# Nanobody variants against a Pedobacter carboxypeptidase family protein

A proline set in a strand marked this site on the target, a carboxypeptidase family protein from Pedobacter. Its ring offered a small nonpolar surface, with a glutamate and an isoleucine nearby.

Target sequence: MKTLKTTIAGLTVISLTLFAFTQIKKGGIRGRITPVEGVQEIQVISGKDTLRLAAGNGNFQFNNLKAGTYKVWIKTNLPYKEYTLQEVPVIDSATTDIGQIKLLQN

Starting nanobody (VHH): EVQLVESGGGLVQAGGSLRLSCAASGFTFSSYFMGWYRQAPGKQRVVVASIGFAYIKIYSNSVKGRFTISRDNAKNTVYLQMNSLKPEDTAVYYCAKGQGGRGGLDVEDMDYWGQGTQVTVSS

In silico complex, binder last:
């Protein structure tokens, strides 16, 4: 009589399938900032979650972002003004390109 | 009476290029995200690219680096430049108008659709 053992095996398979399905389809944000020496740090913020990147060569990309709306904050070195872009959308399996940002001075 | 009219589709060999256009009317064009979506035979319609205010652009990862979306707000037109075309790019391509404000950009979030233009990429 197939009883408890079969049921446990079935539940385990379903759980693994659901877990694998939920681990895909994340998005990203990319952009380019000039001049590079003006960039201190780049942050993307959604709710309490904050991701940070250093300037690098002025090109940046955040990967593995959950779908949602993000704030992009470019912290700058003097004399450059900080830059904020509100309501940047991220969708699964896609990359949001915010374009080239030219930092302005005070 | 929103209208979206696609053009520029056709038959092209793999590796080739096409430029799609979508002429829009009946709304304040510059205030909305616009997008290109595609549907292959027997498949669901999916996002290809979207473009919003301040020239924010969103690309499906399958077309990133090959396709470029742009808009001309003076002509109420959105474009899709498609380079390095592959047979898997074969589909009907649709222009769509997003909802105003902070709406999503998935297929179910689109307000209005064009009639579509066929793109066929041969091997």
């Amino acid at each position: 009589m197939k009883t408890l053992k079969t049921t446990i095996a079935g539940l385990t398979v379903i759980s693994l399938t659901l877990f694998a399905f939920t681990q895909i389809k994340k998005g990203g944000i990319r952009g380019r900032i000039t001049p590079v020496e003006g960039v201190q740090e780049i942050q993307v913020i959604s709710g309490k979650d904050t991701l940070r990147l250093a300037a690098g060569n002025g090109n940046f990309q955040f990967n593995n972002l959950k779908a949602g709306t993000y704030k992009v904050w470019i912290k700058t070195n003097l004399p450059y003004k900080e830059y904020t872009l509100q309501e940047v959308p991220v969708i699964d399996s896609a990359t949001t390109d915010i374009g080239q940002i030219k930092l302005l001075q005070n | 009476e929103v209208q979206l009219v696609e053009s520029g589709g056709g038959l092209v060999q793999a590796g080739g290029s096409l430029r799609l256009s979508c002429a829009a009317s009946g709304f304040t064009f510059s205030s909305y995200f616009m997008g290109w979506y595609r549907q292959a035979p027997g498949k669901q319609r999916v996002v290809v690219a979207s473009i919003g205010f301040a020239y924010i652009k969103i690309y499906s990862n399958s077309v990133k680096g090959r396709f470029t979306i742009s808009r001309d707000n003076a002509k109420n037109t959105v474009y899709l430049q498609m380079n390095s075309l592959k047979p898997e790019d074969t589909a009907v391509y649709y222009c769509a108008k997003g909802q105003g404000g902070r709406g999503g950009l998935d297929v179910e979030d689109m307000d209005y659709w064009g009639q579509g233009t066929q793109v066929t990429v041969s091997s």

All structures and changes in binding described here were predicted by computation, and none was measured. Residues are numbered sequentially along each chain, without an antibody scheme.

In the starting model, binder Lys57, Tyr59 and Asn61 formed backbone hydrogen bonds with target Asp97, Thr95 and Ser93, respectively, and binder Lys64 also bonded to Thr95. Binder Phe33, Ile58 and Leu105 gathered around target Pro89, while binder Val47 and Ile58 met target Ile91. Binder Arg102 formed a salt bridge with target Glu87.

Each trial edited the best binder so far, called the parent sequence, and was compared with it. Edits were carried forward only where stated.

## Trial 1: I56Y/K57T/L105I

Predicted affinity fell sharply with I56Y/K57T/L105I. In CDR2, Ile56 had brushed target Leu85, Thr96 and Asp97, and Lys57 had paired with the Asp97 backbone. In CDR3, Leu105 had rested on target Pro89. The variant could not be placed reliably, so its contacts remained unknown.

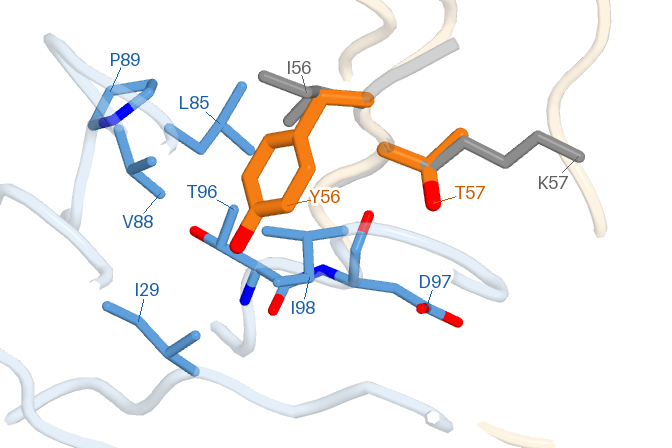
I56Y and K57T overlaid on the earlier pose near target Leu85, Thr96 and Asp97, with old side chains gray, new ones orange and target residues blue. Throughout, dashed lines are the polar contacts of just the one model drawn; the text goes by what most predictions agree on, which may be fewer bonds.

## Trial 2: F33L/R102H

F33L/R102H scored below the parent sequence. The edits removed a CDR1 aromatic ring from target Pro89 and replaced the CDR3 arginine paired with target Glu87. Histidine, shorter and mostly neutral, would probably sustain that salt bridge poorly, but no dependable pose emerged to show this.

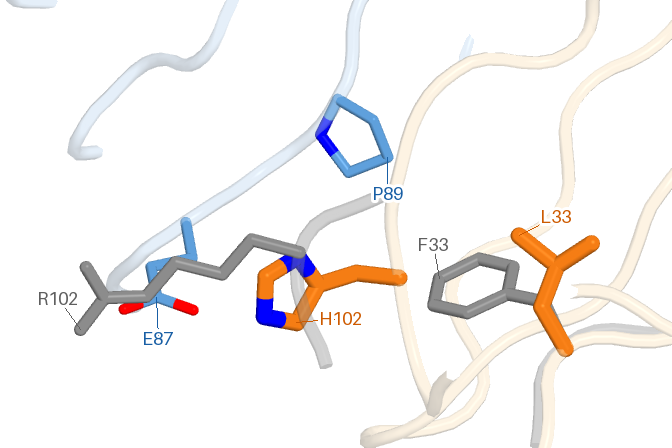
R102H and F33L laid onto the earlier pose, with target Glu87 and Pro89.

## Trial 3: F53S/G103V

With F53S/G103V, predicted binding was improved. Position 53 in CDR2 made no lasting target contact before or after, whereas Val103 gave CDR3 a nonpolar contact with target Pro89 that glycine had lacked. Meanwhile binder Phe33 left Pro89, and binder Val47 and Ile58 left target Ile91. The new packing may have outweighed these losses, though neither edit was tested alone. Both were carried forward.

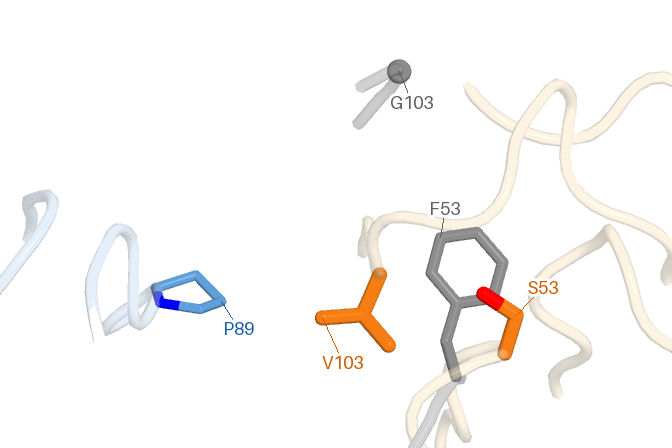
G103V and F53S with target Pro89, the old binder laid onto the new pose.

## Trial 4: I56Y/R102G

I56Y/R102G scored far below the new parent sequence. Ile56 had only grazed target Leu85, Thr96 and Asp97, and Arg102 by now lay loosely against target Thr69 and Glu87. Added bulk in CDR2 or a more flexible, less positive CDR3 could have been responsible, but the variant's placement was uncertain.

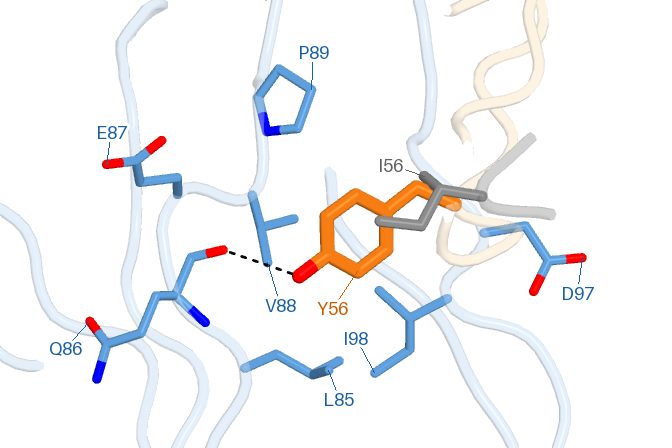
I56Y among target Leu85, Val88, Pro89 and Ile98.

## Trial 5: I56N/R102K

Predicted binding was greatly reduced by I56N/R102K. Lysine preserved the positive charge that had sat near target Glu87, while asparagine made the residue beside target Leu85 polar. No trustworthy complex was obtained, and keeping the charge was evidently insufficient in this pairing.

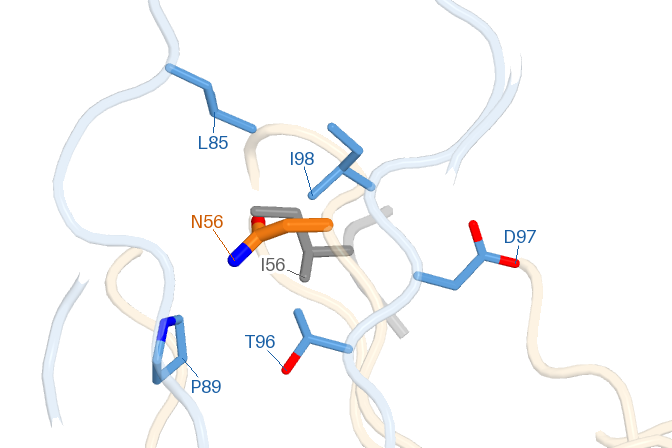
I56N beside target Leu85, Thr96 and Asp97.

## Trial 6: I56F/Y59H

I56F/Y59H brought a large fall in predicted affinity. Where Ile56 had made glancing contact, Phe56 lay against target Leu85, Val88, Pro89 and Ile98. His59 kept the CDR2 backbone bond to target Thr95, and binder Val47 and Ile58 regained target Ile91. These fuller contacts did not explain the loss.

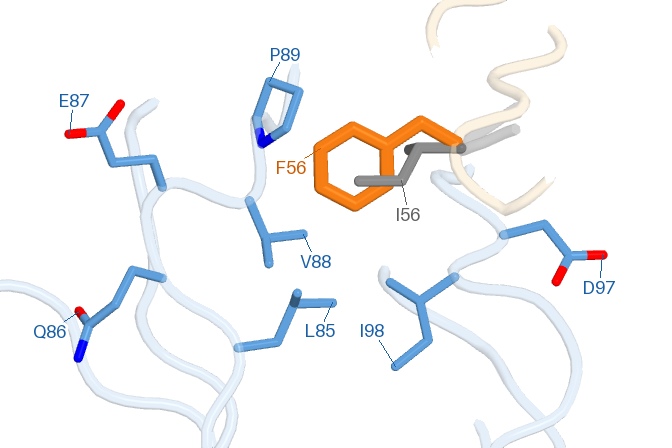
I56F with target Leu85, Val88, Pro89 and Ile98.

## Trial 7: I56H/K57Y/Y59Q

The I56H/K57Y/Y59Q variant scored far below the parent sequence. All three edits lay in the CDR2 stretch whose backbone had paired with target Asp97 and Thr95. Such bonds need no particular side chain, but side chains may help hold the backbone in position. The modelled arrangement was too doubtful to test that idea.

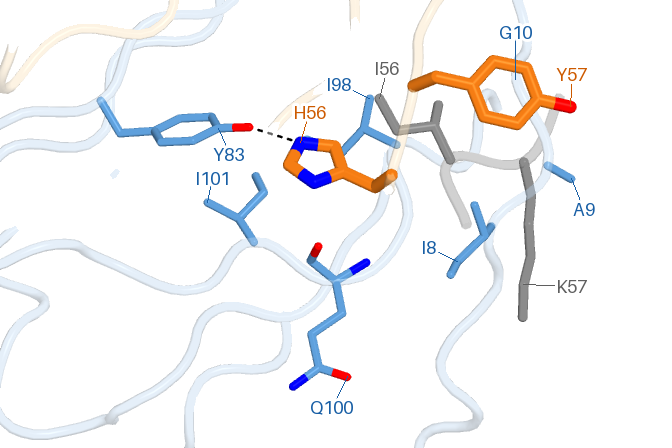
I56H and K57Y with target Tyr83, Ile98, Gln100 and Ile101.

## Trial 8: I58M/Y59N

Predicted affinity fell steeply after I58M/Y59N. Ile58 had leaned on target Thr96, next to the backbone bond from Tyr59 to target Thr95. Flexible methionine and small, polar asparagine generally favor strands less than the residues they replaced, a possible cause given that no clear binding mode emerged.

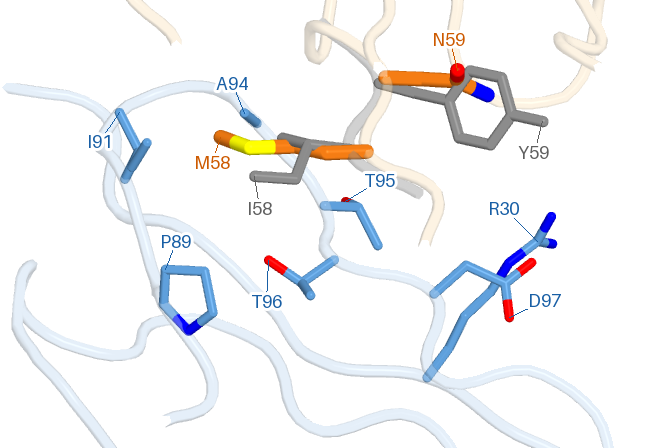
I58M and Y59N superimposed on the earlier pose, near target Ile91, Thr95 and Thr96.

## Trial 9: I58S/L105W

For I58S/L105W, predicted binding was strongly reduced. In the parent sequence, Ile58 met target Thr96 and Leu105 met target Ile91. Serine offered less nonpolar surface and tryptophan needed more room. Either might have disturbed the fit, which the model left unresolved.

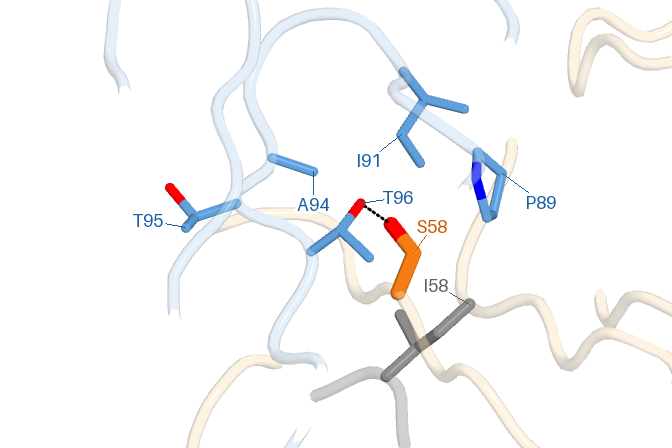
I58S near target Pro89, Ile91 and Thr96.

## Trial 10: K57T/R102G

K57T/R102G scored far below the parent sequence. Lys57 had bonded through its backbone to target Asp97, and Arg102 had skimmed target Thr69 and Glu87. Removing two positive charges near acidic residues plausibly weakened the attraction, although there was no reliable structure to inspect.

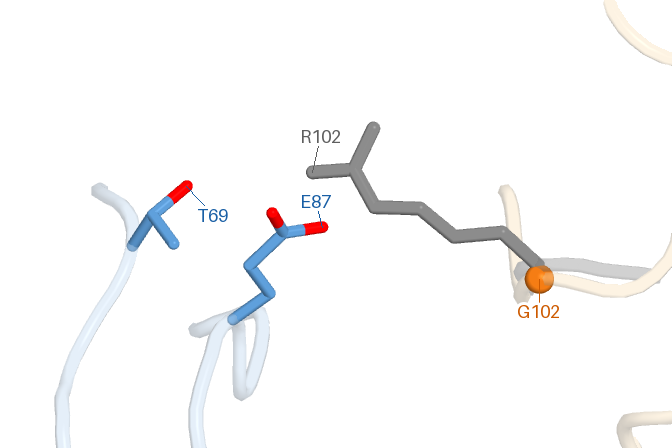
R102G placed on the earlier pose, with target Thr69 and Glu87.

## Trial 11: I58M/Y59F/R102L

A steep fall in predicted affinity followed I58M/Y59F/R102L. The edits removed the branched side chain on target Thr96, the hydroxyl of the residue paired with target Thr95, and the charge near target Glu87. With the variant's position in doubt, their effects could not be separated.

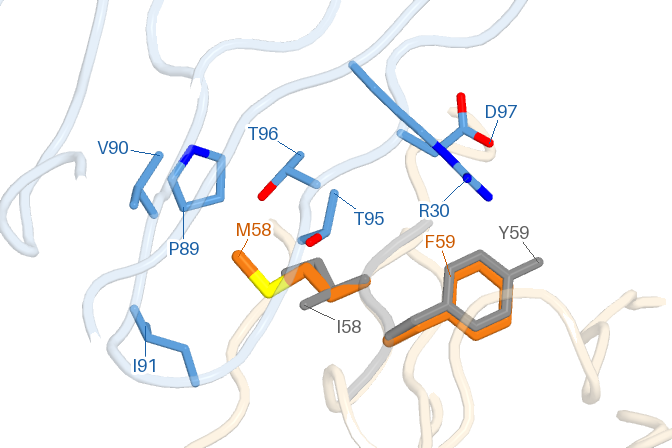
I58M and Y59F alongside target Ile91, Thr95, Thr96 and Asp97.

## Trial 12: A54N/Q99K

A54N/Q99K scored above the parent sequence. Neither binder position, 54 in CDR2 or 99 in CDR3, touched the target consistently before or after, so contacts did not account for the gain. An indirect effect on loop shape or overall charge was possible. Both edits were carried forward.

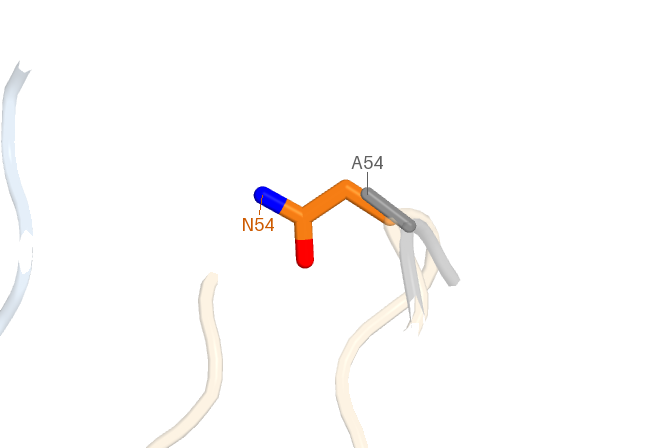
A54N, with no target residue close enough to be drawn.

## Trial 13: I58Y/R102L

Predicted binding was much reduced with I58Y/R102L. Ile58 had sat against target Thr96, and Arg102 had lightly touched target Glu87. Tyrosine may have fitted poorly beside the paired backbones, and leucine could not complement the glutamate's charge. The new contacts could not be established.

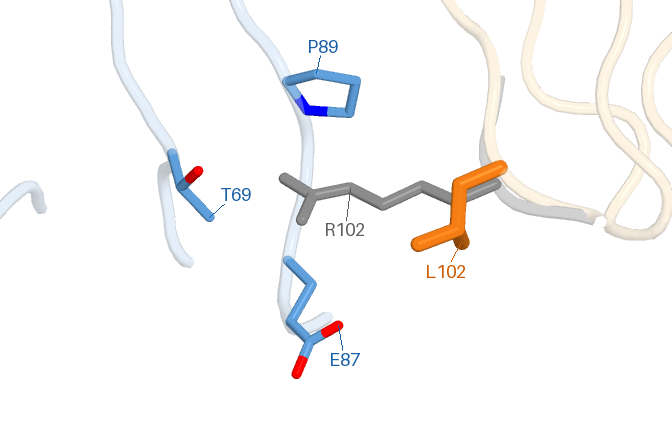
R102L overlaid on the earlier pose, near target Thr69, Glu87 and Pro89.

## Trial 14: I58L/L105I

Predicted affinity fell with I58L/L105I. Residue 58 shifted from target Thr96 to target Ile91 and Ala94, while residue 105 stayed on Ile91. Because both edits changed branching without changing size, the result suggested that side-chain shape mattered at one or both positions.

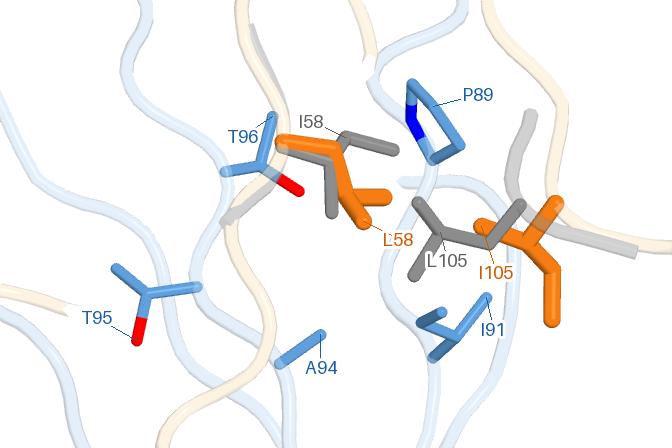
I58L and L105I with target Ile91, Ala94 and Thr96.

## Trial 15: I58V/R102Q

I58V/R102Q scored below the parent sequence. Val58 retained the contact with target Thr96, and Gln102 brushed target Glu87 as arginine had. With the partners unchanged, the cost may have come from the smaller nonpolar surface, the missing charge or both.

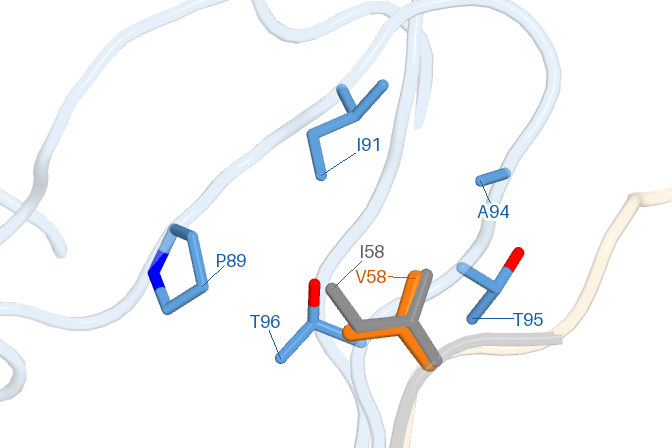
I58V beside target Ile91, Thr95 and Thr96.

## Trial 16: I58W/L105W

With I58W/L105W, predicted affinity fell sharply. Tryptophans replaced the aliphatic residues that had met target Thr96 and Ile91. Two large ring systems may have crowded this patch, though the model gave no credible placement.

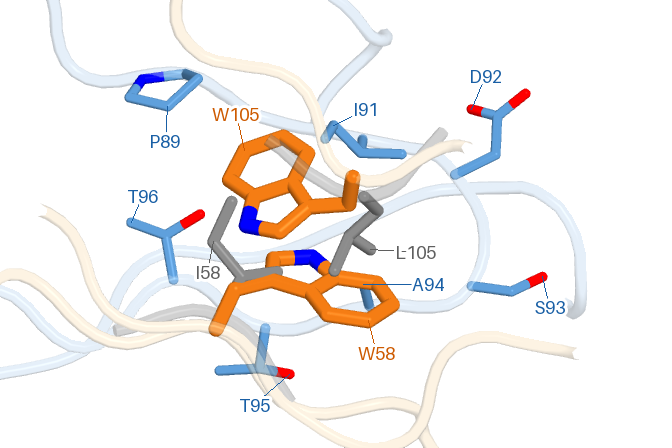
I58W and L105W laid onto the earlier pose, with target Ile91, Ala94 and Thr96.

## Trial 17: Y59F/V103W/L105F

Predicted affinity rose with Y59F/V103W/L105F. Phe59 preserved the backbone bond to target Thr95. Val103 had by then only grazed target Pro89, whereas Trp103 covered both Pro89 and Ile91. Phe105 kept leucine's contact with target Ile91 and also reached Ala94, while binder Ile58 moved from target Thr96 to Ile91. Broader burial of this nonpolar patch seemed a likely reason, although no edit was isolated. All three were carried forward.

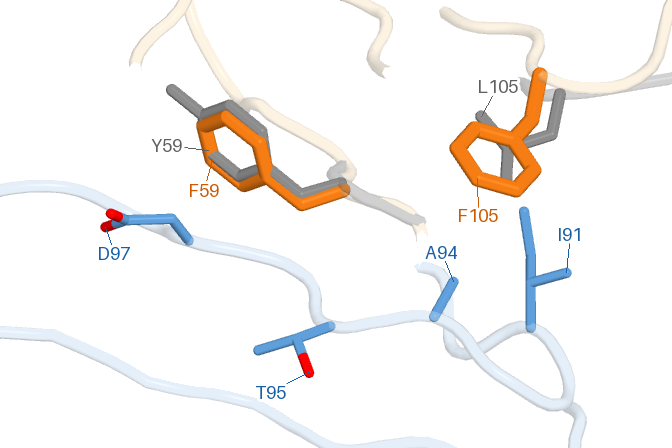
Y59F and L105F with target Ile91, Ala94, Thr95 and Asp97.

## Trial 18: K57L/W103G

K57L/W103G scored far below the updated parent sequence. Leu57 held the backbone bond to target Asp97 but carried no charge. Gly103 scarcely reached target Pro89 and lost tryptophan's contact with Ile91. Binder Phe105 exchanged target Ala94 for Pro89, and binder Ile58 regained target Thr96. These shifts apparently could not offset the loss of the ring, the charge or both.

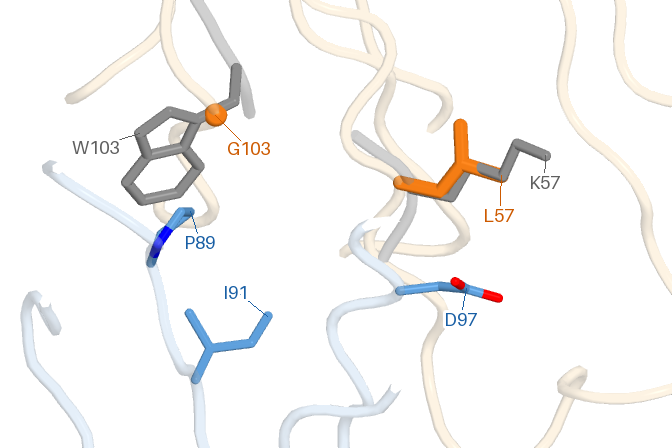
K57L and W103G with target Pro89, Ile91 and Asp97.

## Trial 19: K57Y/F105I

Predicted binding was greatly reduced by K57Y/F105I. Tyr57 kept the backbone pairing with target Asp97, lay against that residue and added hydrogen bonds to it and to target Arg30. Ile105 retained target Ile91 but not Ala94, and binder Lys64 no longer packed against target Thr95. The added bonds may have been worth less than the lost charge and packing.

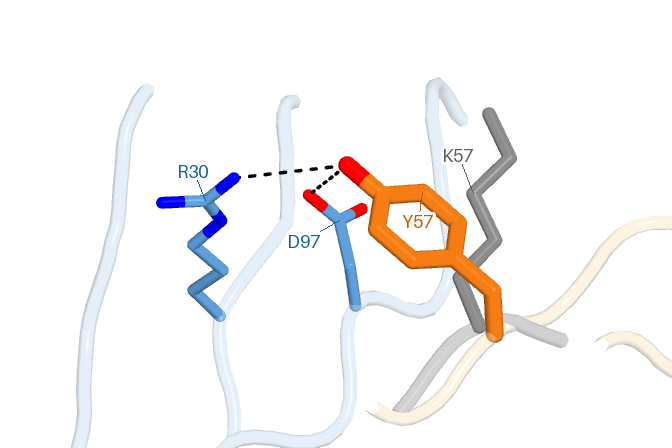
K57Y beside target Arg30 and Asp97.

## The design carrying F53S/A54N/Y59F/Q99K/G103W/L105F

The variant from trial 17 ranked highest overall. It scored far above the starting nanobody, and its interface was predicted with confidence.

Final sequence: EVQLVESGGGLVQAGGSLRLSCAASGFTFSSYFMGWYRQAPGKQRVVVASIGSNYIKIFSNSVKGRFTISRDNAKNTVYLQMNSLKPEDTAVYYCAKGKGGRWGFDVEDMDYWGQGTQVTVSS

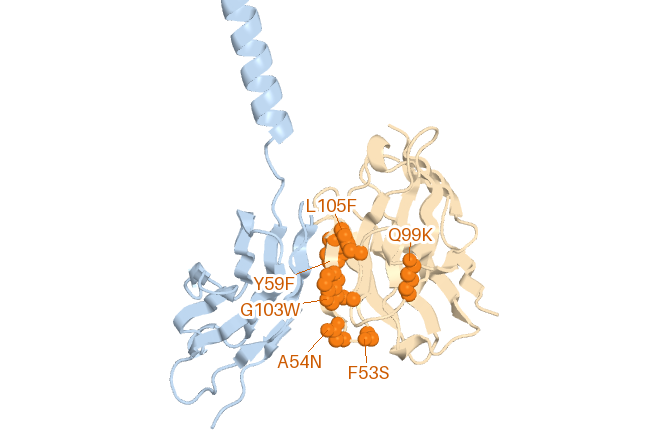
The whole final complex, with the target pale blue, the binder pale orange and the side chains that differ from the start as orange spheres.

## What the predictions favored

The predictions favored a binder that paired its backbone with the target and covered the adjacent nonpolar patch. Binder Lys57, Phe59 and Asn61 supplied the pairing with target Asp97, Thr95 and Ser93. The framework residues Asn61 and Lys64, which were never edited, added hydrogen bonds to target Thr95.

On the patch, the preferred combination was aromatic CDR3 residues beside a branched aliphatic one: binder Trp103 on target Pro89 and Ile91, Phe105 on target Ile91 and Ala94, and Ile58 on target Ile91. The leading designs also had isoleucine at binder position 56, tyrosine or phenylalanine at 59, and positive side chains at 57 and 102, with Arg102 forming a salt bridge to target Glu87 in the final model. Binder Ser53, Asn54 and Lys99 accompanied gains without steady contacts of their own.

The predictions argued against replacing binder Ile56, Lys57, Ile58 or Arg102, since every variant that did so scored lower, even with conservative edits or added contacts. Histidine, glutamine or asparagine at 59, isoleucine or tryptophan at 105, and a return to glycine at 103 also appeared only in variants with reduced predicted binding. Every trial combined edits, so these preferences were firmer for the combinations than for any single residue.